User: The target is the KTSC domain-containing protein from Senegalimassilia anaerobia.

Target sequence: MVETPQSSQIESAGHKDNILHVLFRSGALYAYYGVPKPLFIDLINDSSPKGYLSKHIEKSYPYKRLY

Starting nanobody, numbered sequentially: EVQLQASGGGLVQAGGSLRLSCAASGRTLSRYAIAWFRQAPGKEREFVTAISWSSGRTSYTDSVKGRFTISRDNAKNTVYLEMNSLKPEDTAVYYCATIGELYGLGVYDESEVVYWGQGTQVTVSS

In silico complex, binder last:
Amino acid sequence: MVETPQSSQIESAGHKDNILHVLFRSGALYAYYGVPKPLFIDLINDSSPKGYLSKHIEKSYPYKRLY
Amino acid sequence: EVQLQASGGGLVQAGGSLRLSCAASGRTLSRYAIAWFRQAPGKEREFVTAISWSSGRTSYTDSVKGRFTISRDNAKNTVYLEMNSLKPEDTAVYYCATIGELYGLGVYDESEVVYWGQGTQVTVSS
Repeated sequence: MVETPQSSQIESAGHKDNILHVLFRSGALYAYYGVPKPLFIDLINDSSPKGYLSKHIEKSYPYKRLY
Repeated sequence: EVQLQASGGGLVQAGGSLRLSCAASGRTLSRYAIAWFRQAPGKEREFVTAISWSSGRTSYTDSVKGRFTISRDNAKNTVYLEMNSLKPEDTAVYYCATIGELYGLGVYDESEVVYWGQGTQVTVSS
């Protein structure tokens, strides 16, 4: 099953045990696996967090929509 | 990119009250939750409570529920911790910190902290 990238903006993001959780404003929750903490910090501090997620995380790390 | 300054600690009798403040600044502040952690002598830093900057949702560790209240003042970029019914077990250095908001707010550990503030000592005498 291929998880489709979410088009809406990020509502919130958190990081625990190399798993990045992203809640989108649409209500979708995604988990990105194996994401190092420094990438989470770069994401949350980026001028365009959704853009950062698309360029640097979605292309390099497996992910799954949780709901 | 976030800076935090905790203040308001002091000596208080058991059963008493104290209010801590965490002054926050930084470009990305609104993207974090603000948490209080505490470290008692000889123990690891433990999570106490958190508030989402954007939503105002809160979470508390079990041992402080009903006694501590976290709140925020967005106009002043300040988070408060009202501590009531204080016990000697609450004696600790209290730190404010930023965390990424996991799916809702829950209980966190210190490894999840992004930025730490300096601590403020709370001492509860019996």

All structures and binding effects here are computed predictions, not measurements.

With R31->S + L102->D, does the binder become less sticky toward the target?

Reply: Yes, it is predicted to be far less sticky. In CDR1, binder R31 hydrogen-bonds to the backbone of target I44 and D46 and lies against I44 and P49. In CDR3, L102 rests on target G14, H15 and K16. The mutant has no reliable pose. Serine probably lacks arginine's reach and aspartate replaces a greasy contact with charge, but their effects cannot be separated. The starting design remains the reference.

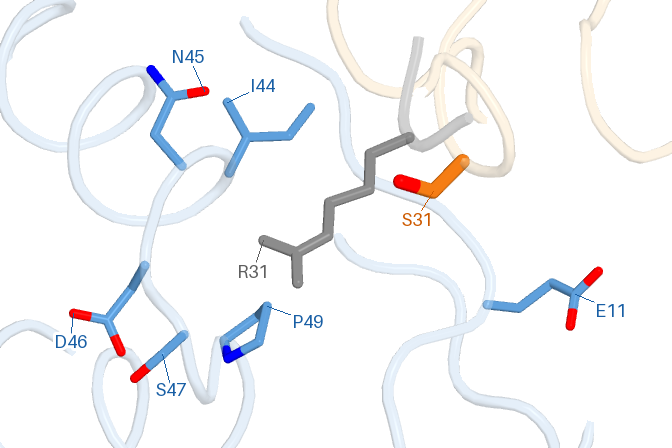
R31->S on the starting pose near target I44, D46 and P49, with the old side chain gray, the new one orange and target residues blue. The close-ups each come from a single predicted structure, whose polar contacts are dashed; the text follows the consensus of the predictions, so the two can differ.

User: Is binding lower or higher after E101->A + Y103->L?

Reply: Higher, the predictions say, so both substitutions enter the reference. In CDR3, E101 touches target S12 and makes backbone-to-backbone hydrogen bonds with A13 and G14; alanine keeps only the A13 bond. Y103 touches target L29, whereas leucine finds no lasting partner. Meanwhile, binder L102 leaves G14 and K16, gains a backbone bond to A13, and now sits against S12, A13, H21 and L23. That reseating may explain the gain, though neither substitution can be credited alone.

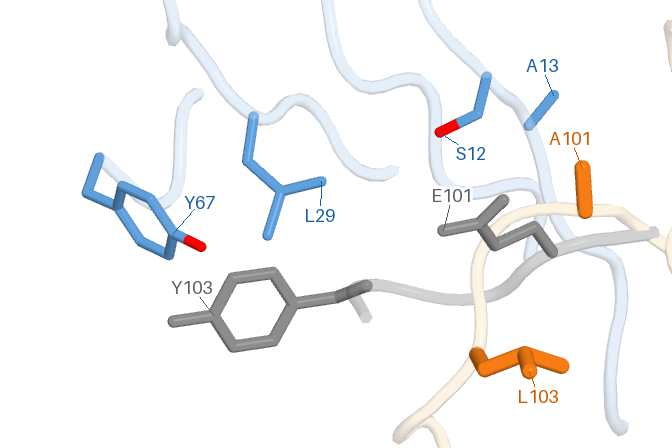
E101->A + Y103->L with target S12, A13 and L29.

User: Would R27->H + L102->V hurt how the binder sticks?

Reply: Yes, it is predicted to hurt, and the reference stays. R27 in CDR1 hydrogen-bonds to the backbone of target N45, while histidine makes no stable contact. The shorter V102 picks up G14 but loses L23 and the backbone bond to A13. Binder Y32 and Y115 also lose their bonds to N45, and L105 leaves G14. A new contact between binder Y108 and target K16 apparently cannot compensate.

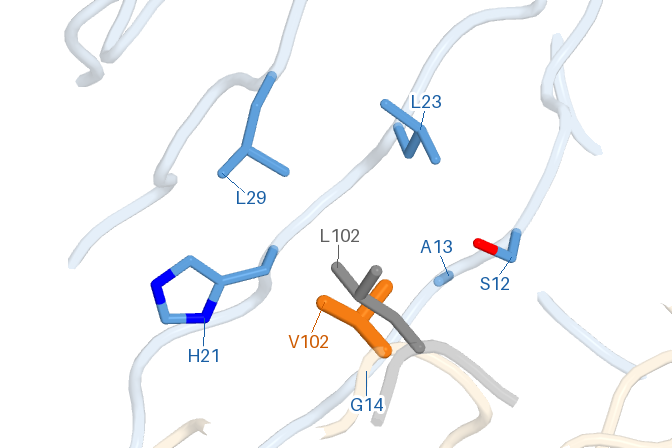
L102->V with target A13, G14, H21 and L23.

User: Is L102->S + S111->Y tolerated without loss of affinity?

Reply: No, predicted affinity falls sharply, with no dependable binding arrangement. Serine offers little of the nonpolar surface that L102 lays against target A13, H21 and L23. S111, further along CDR3, has a backbone hydrogen bond with target K37, which a bulky tyrosine might displace. Either could be responsible.

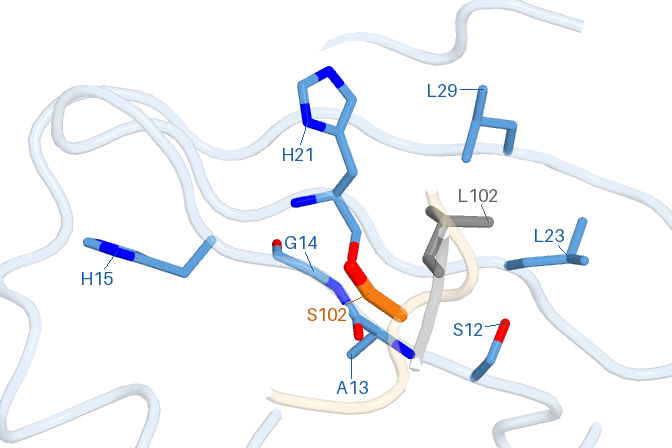
L102->S on the reference pose, near target A13, H21 and L23.

User: A101->W + E112->Q: keep or toss, binding-wise?

Reply: Toss; computed binding is much worse. W101 keeps the backbone bond to target A13 and adds contacts with S12, A13 and L23, but binder L102 loses S12, A13 and H21, as though tryptophan crowds it out. In CDR3, Q112 still touches target K16 but lacks glutamate's salt bridge to it. Binder D109 takes up that bridge and L103 reaches target L29. This pair alone cannot show which substitution does the damage.

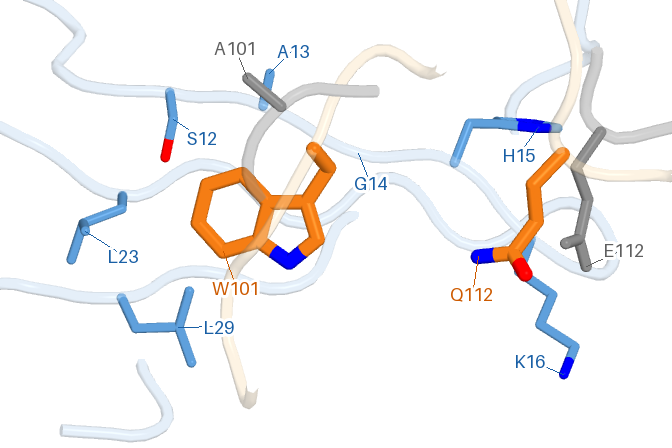
A101->W + E112->Q with target S12, A13, K16 and L23.

User: Does L102->V + V113->E disrupt association with the target?

Reply: Yes, severe disruption is predicted, and no credible complex emerges. Valine shortens the side chain that reaches target L23, while V113 in CDR3 has a backbone bond with target K37. Glutamate might seem a natural partner for that lysine, but no benefit appears. The earlier V102 mutant retains a pose, which hints that E113 adds to the harm.

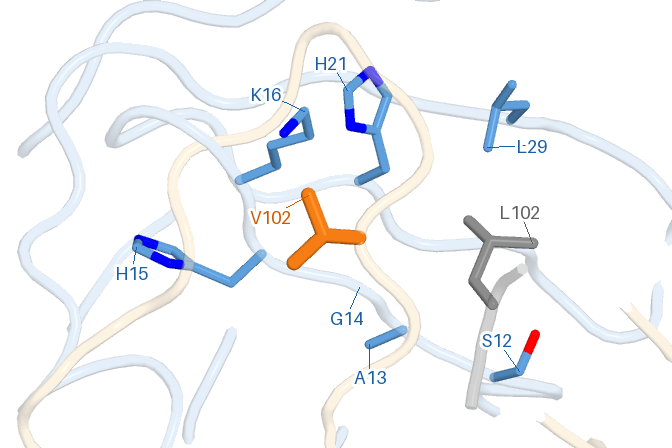
L102->V on the reference pose, near target S12, A13 and H21.

User: With S111->R + Y115->H, does the binder become less sticky?

Reply: Yes, much less in the prediction, which leaves its placement uncertain. Arginine puts positive charge where S111 bonds through the backbone with target K37, so repulsion is plausible. At the end of CDR3, histidine may be too short to preserve Y115's hydrogen bond to target N45. The blame could lie with either or both.

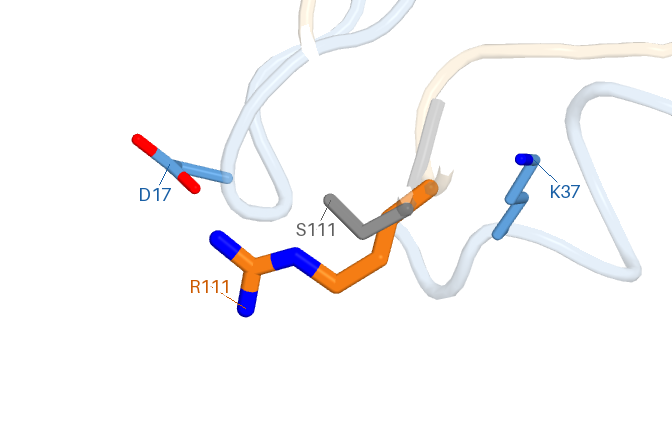
S111->R with target D17 and K37.

User: Is binding lower or higher after L102->E?

Reply: Predicted binding is far lower, with no well-defined pose. This isolates position 102, where leucine nestles against target S12, A13, H21 and L23. Glutamate would have to shed water to put its charge on that partly nonpolar patch, which probably explains the loss.

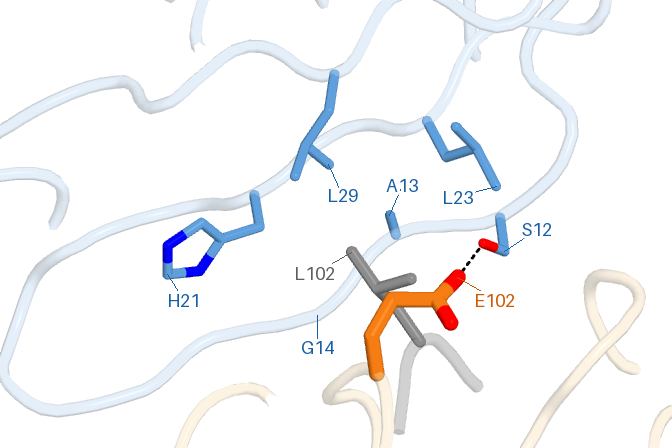
L102->E with target S12, A13, H21 and L23.

User: Would V113->Q hurt how the binder sticks?

Reply: Yes, it is expected to hurt badly, and the complex is no longer modelled reliably. V113's link with target K37 is a backbone hydrogen bond, which glutamine could also make, so the contacts do not explain this. Perhaps the compact, branched valine helps shape the loop, which would also fit the loss in the E113 mutant.

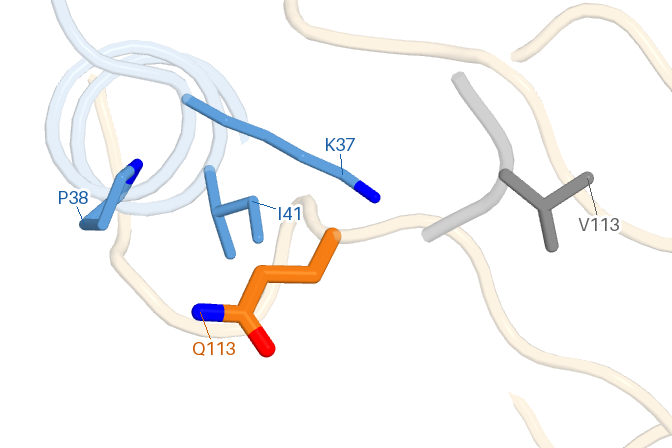
V113->Q on the reference pose, near target K37, P38 and I41.

User: Is L102->T + L105->D tolerated without loss of affinity?

Reply: No, a large loss is predicted, without a trustworthy pose. These CDR3 leucines cover neighboring surface: L102 lies on target S12, A13, H21 and L23, and L105 on G14 and H21. A smaller, polar threonine and a charged aspartate probably strip the nonpolar cover from H21, though their individual costs are unknown.

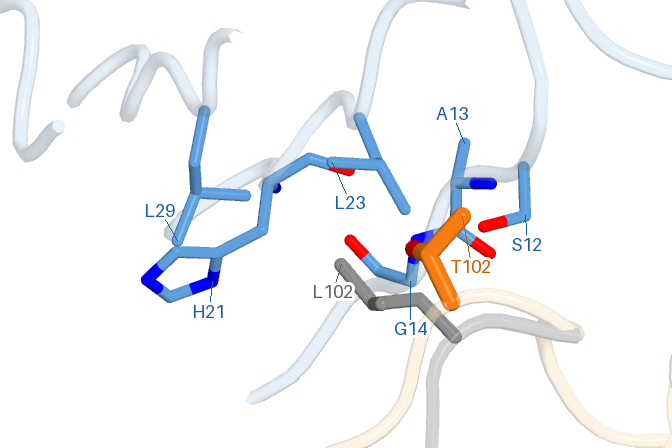
L102->T on the reference pose, near target A13, H21 and L23.

User: R31->D: keep or toss, binding-wise?

Reply: Toss; modelled binding worsens greatly and no clear pose survives. Arginine donates hydrogen bonds to the backbone of target I44 and D46 while its long side chain leans on I44 and P49. Aspartate is short, cannot donate those bonds, and may be repelled by D46.

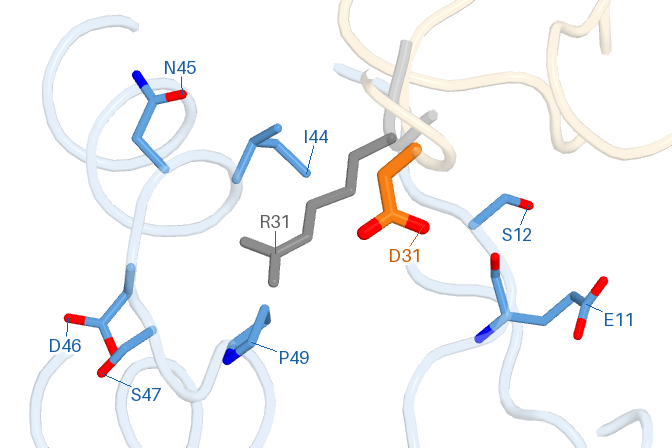
R31->D on the reference pose, near target I44, D46 and P49.

User: Does R31->S + L105->F disrupt association?

Reply: Yes, the predicted disruption is large, and docking becomes uncertain. Serine probably cannot span the distance R31 covers to target I44, D46 and P49. Phenylalanine keeps position 105 hydrophobic but may fit poorly against target G14 and H21. Since replacing R31 can be costly by itself, this says little about F105.

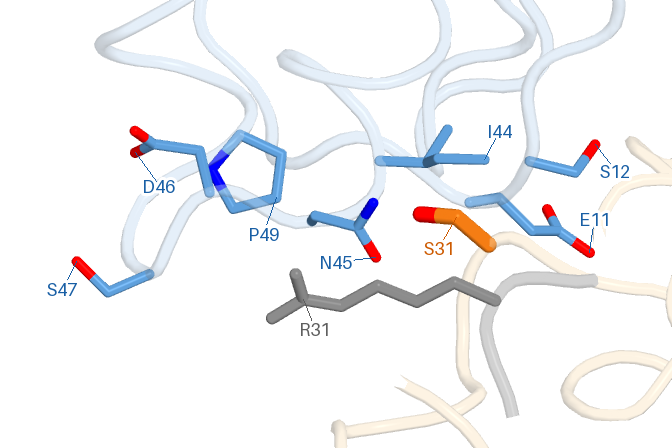
R31->S with target I44, D46 and P49.

User: With V114->D, does the binder become less sticky?

Reply: Yes, far less sticky by prediction, with no convincing pose. V114 in CDR3 makes a hydrophobic contact with I41 on a target helix. Aspartate would press a charge against that isoleucine, which is the likely cost.

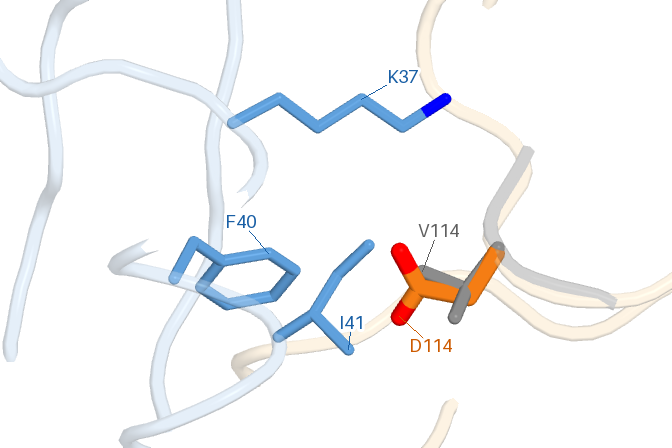
V114->D on the reference pose, near target K37, F40 and I41.

User: Is binding lower or higher after Y32->F + G100->V?

Reply: Much lower, as computed, and the binder finds no settled position. Y32 in CDR1 rests against target I44 and hydrogen-bonds to N45; phenylalanine lacks the hydroxyl for such a bond. G100 in CDR3 only grazes target A13, G14 and F40, and valine may not fit there. Neither effect is isolated.

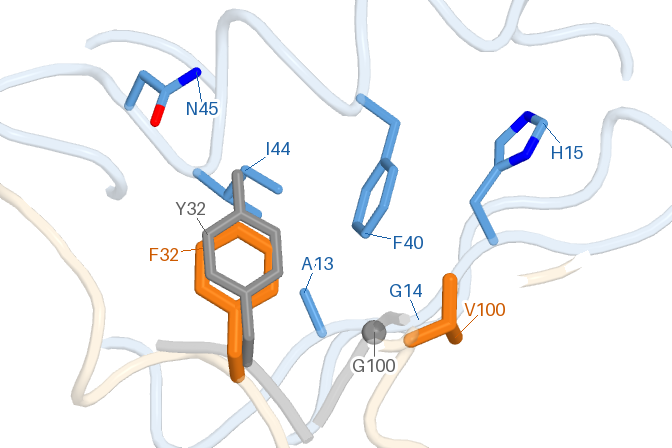
Y32->F + G100->V with target A13, F40, I44 and N45.

User: Would A101->G + E112->K hurt how the binder sticks?

Reply: Yes, it is predicted to hurt greatly, leaving the pose unresolved. Glycine could keep A101's backbone bond to target A13 but may loosen the loop. E112 forms a salt bridge with target K16, and lysine would turn that attraction into repulsion. Both may contribute.

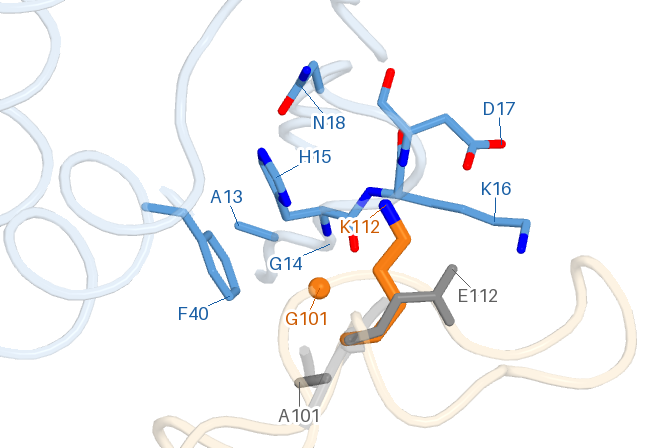
A101->G + E112->K on the reference pose, near target A13, K16 and D17.

User: Is T28->G tolerated without loss of affinity?

Reply: No, predicted affinity drops steeply. T28 in CDR1 both touches and hydrogen-bonds to target N45, while glycine makes no persistent contact. Binder R27 also loses its bond to the N45 backbone, suggesting that threonine holds its neighbor in place too.

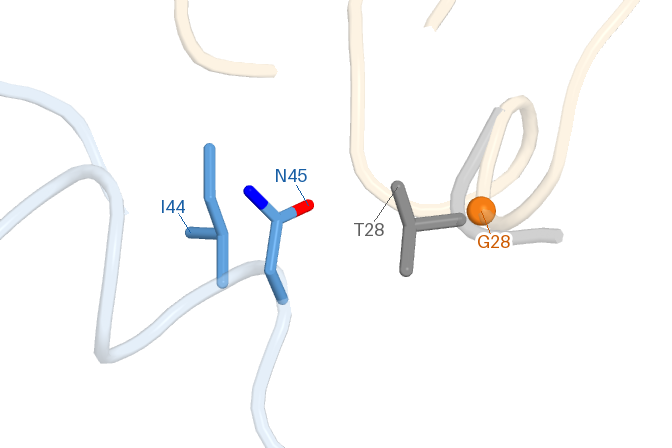
T28->G with target I44 and N45.

User: E112->Q on its own: keep or toss, binding-wise?

Reply: Keep; predicted binding improves, and this mutant becomes the reference. E112 bridges to target K16 but also sits near the like-charged target D17. Neutral glutamine keeps the K16 contact without that repulsion, and binder D109 supplies the salt bridge instead, which plausibly outweighs binder L105 losing touch with G14. It also points to tryptophan as the problem in A101->W + E112->Q.

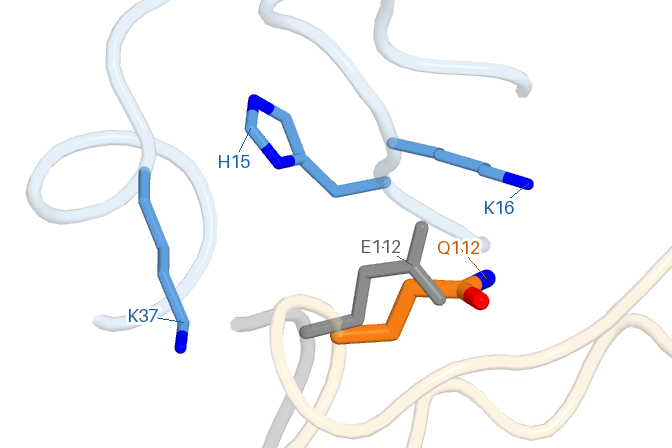
E112->Q with target H15, K16 and K37.

User: Does G100->F disrupt association?

Reply: Yes, association is predicted to suffer heavily, with no reliable complex. G100 makes only glancing contact with target A13, G14 and F40. That may look like room for an aromatic ring, but it more likely marks a close approach that a side chain would obstruct.

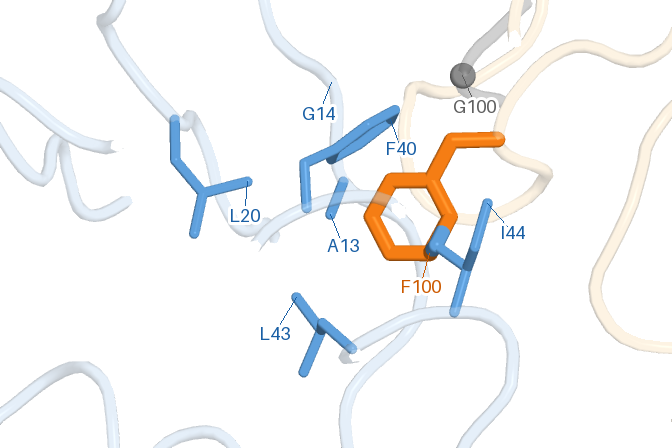
G100->F with target A13, G14, F40 and I44.

User: With G100->P, does the binder become less sticky?

Reply: Yes, it is expected to be far less sticky, again without a defined pose. Proline adds bulk beside target A13, G14 and F40 and restricts the backbone. Together with the valine and phenylalanine mutants, this suggests that the position needs glycine's small size, its flexibility, or both.

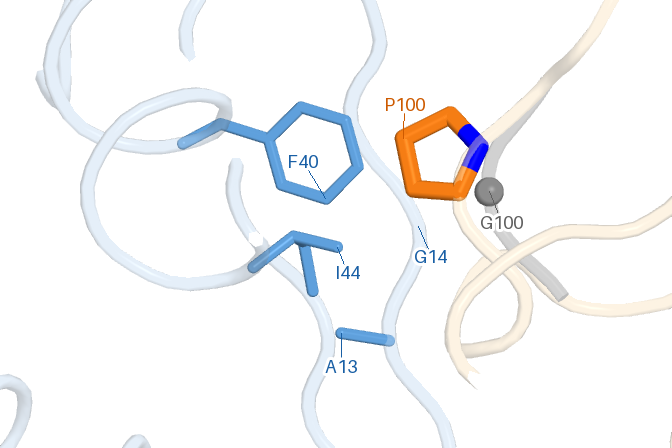
G100->P on the reference pose, near target A13, G14 and F40.

User: Which design is best overall, and what does this target want from a binder?

Reply: The best carries E101->A + Y103->L + E112->Q. Its predicted binding is far better than the starting design's, and its interface is modelled with confidence.

Final sequence: EVQLQASGGGLVQAGGSLRLSCAASGRTLSRYAIAWFRQAPGKEREFVTAISWSSGRTSYTDSVKGRFTISRDNAKNTVYLEMNSLKPEDTAVYYCATIGALLGLGVYDESQVVYWGQGTQVTVSS

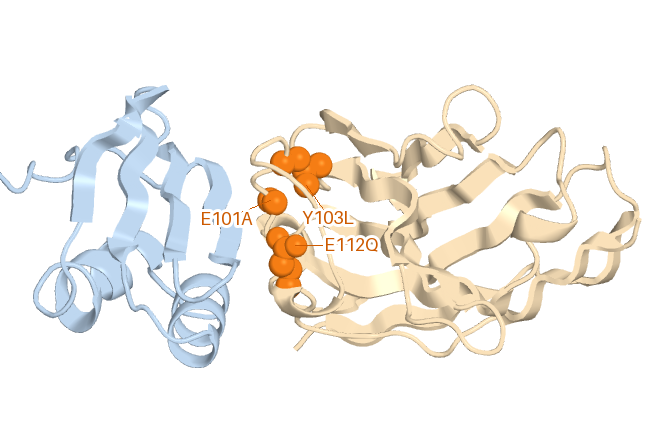
The whole final complex, with the target pale blue, the binder pale orange and side chains that differ from the start as orange spheres.

On the target's helical side, the predictions favor a hydrogen-bond network around I44, N45 and D46. Binder T28 and the long donor R31 each matter individually, and R27, Y32 and Y115 add bonds to N45, though these are only changed in pairs. Position 114 suits a hydrophobic side chain against target I41. Binder S111 and V113 hold target K37 through backbone bonds, and valine is preferred at 113 for reasons the contacts leave open.

Along the target's strands, the predictions favor glycine at binder position 100, a small alanine at 101 and leucine at 102, with the last two bonding to the backbone of target A13. L102 also covers target H21 and L23, and L105 joins it at H21. L103 comes with the gain from A101 but has no lasting contact of its own. Near target K16 and D17, a neutral Q112 is favored, with binder D109 providing the salt bridge and V107 a backbone bond to K16.

The predictions argue against bulk at 100 or 101, negative charge at 31, 102 or 114, and stripping the side chain from 28. Less certainly, they also disfavor smaller residues at 102 and positive charge facing target K16 or K37.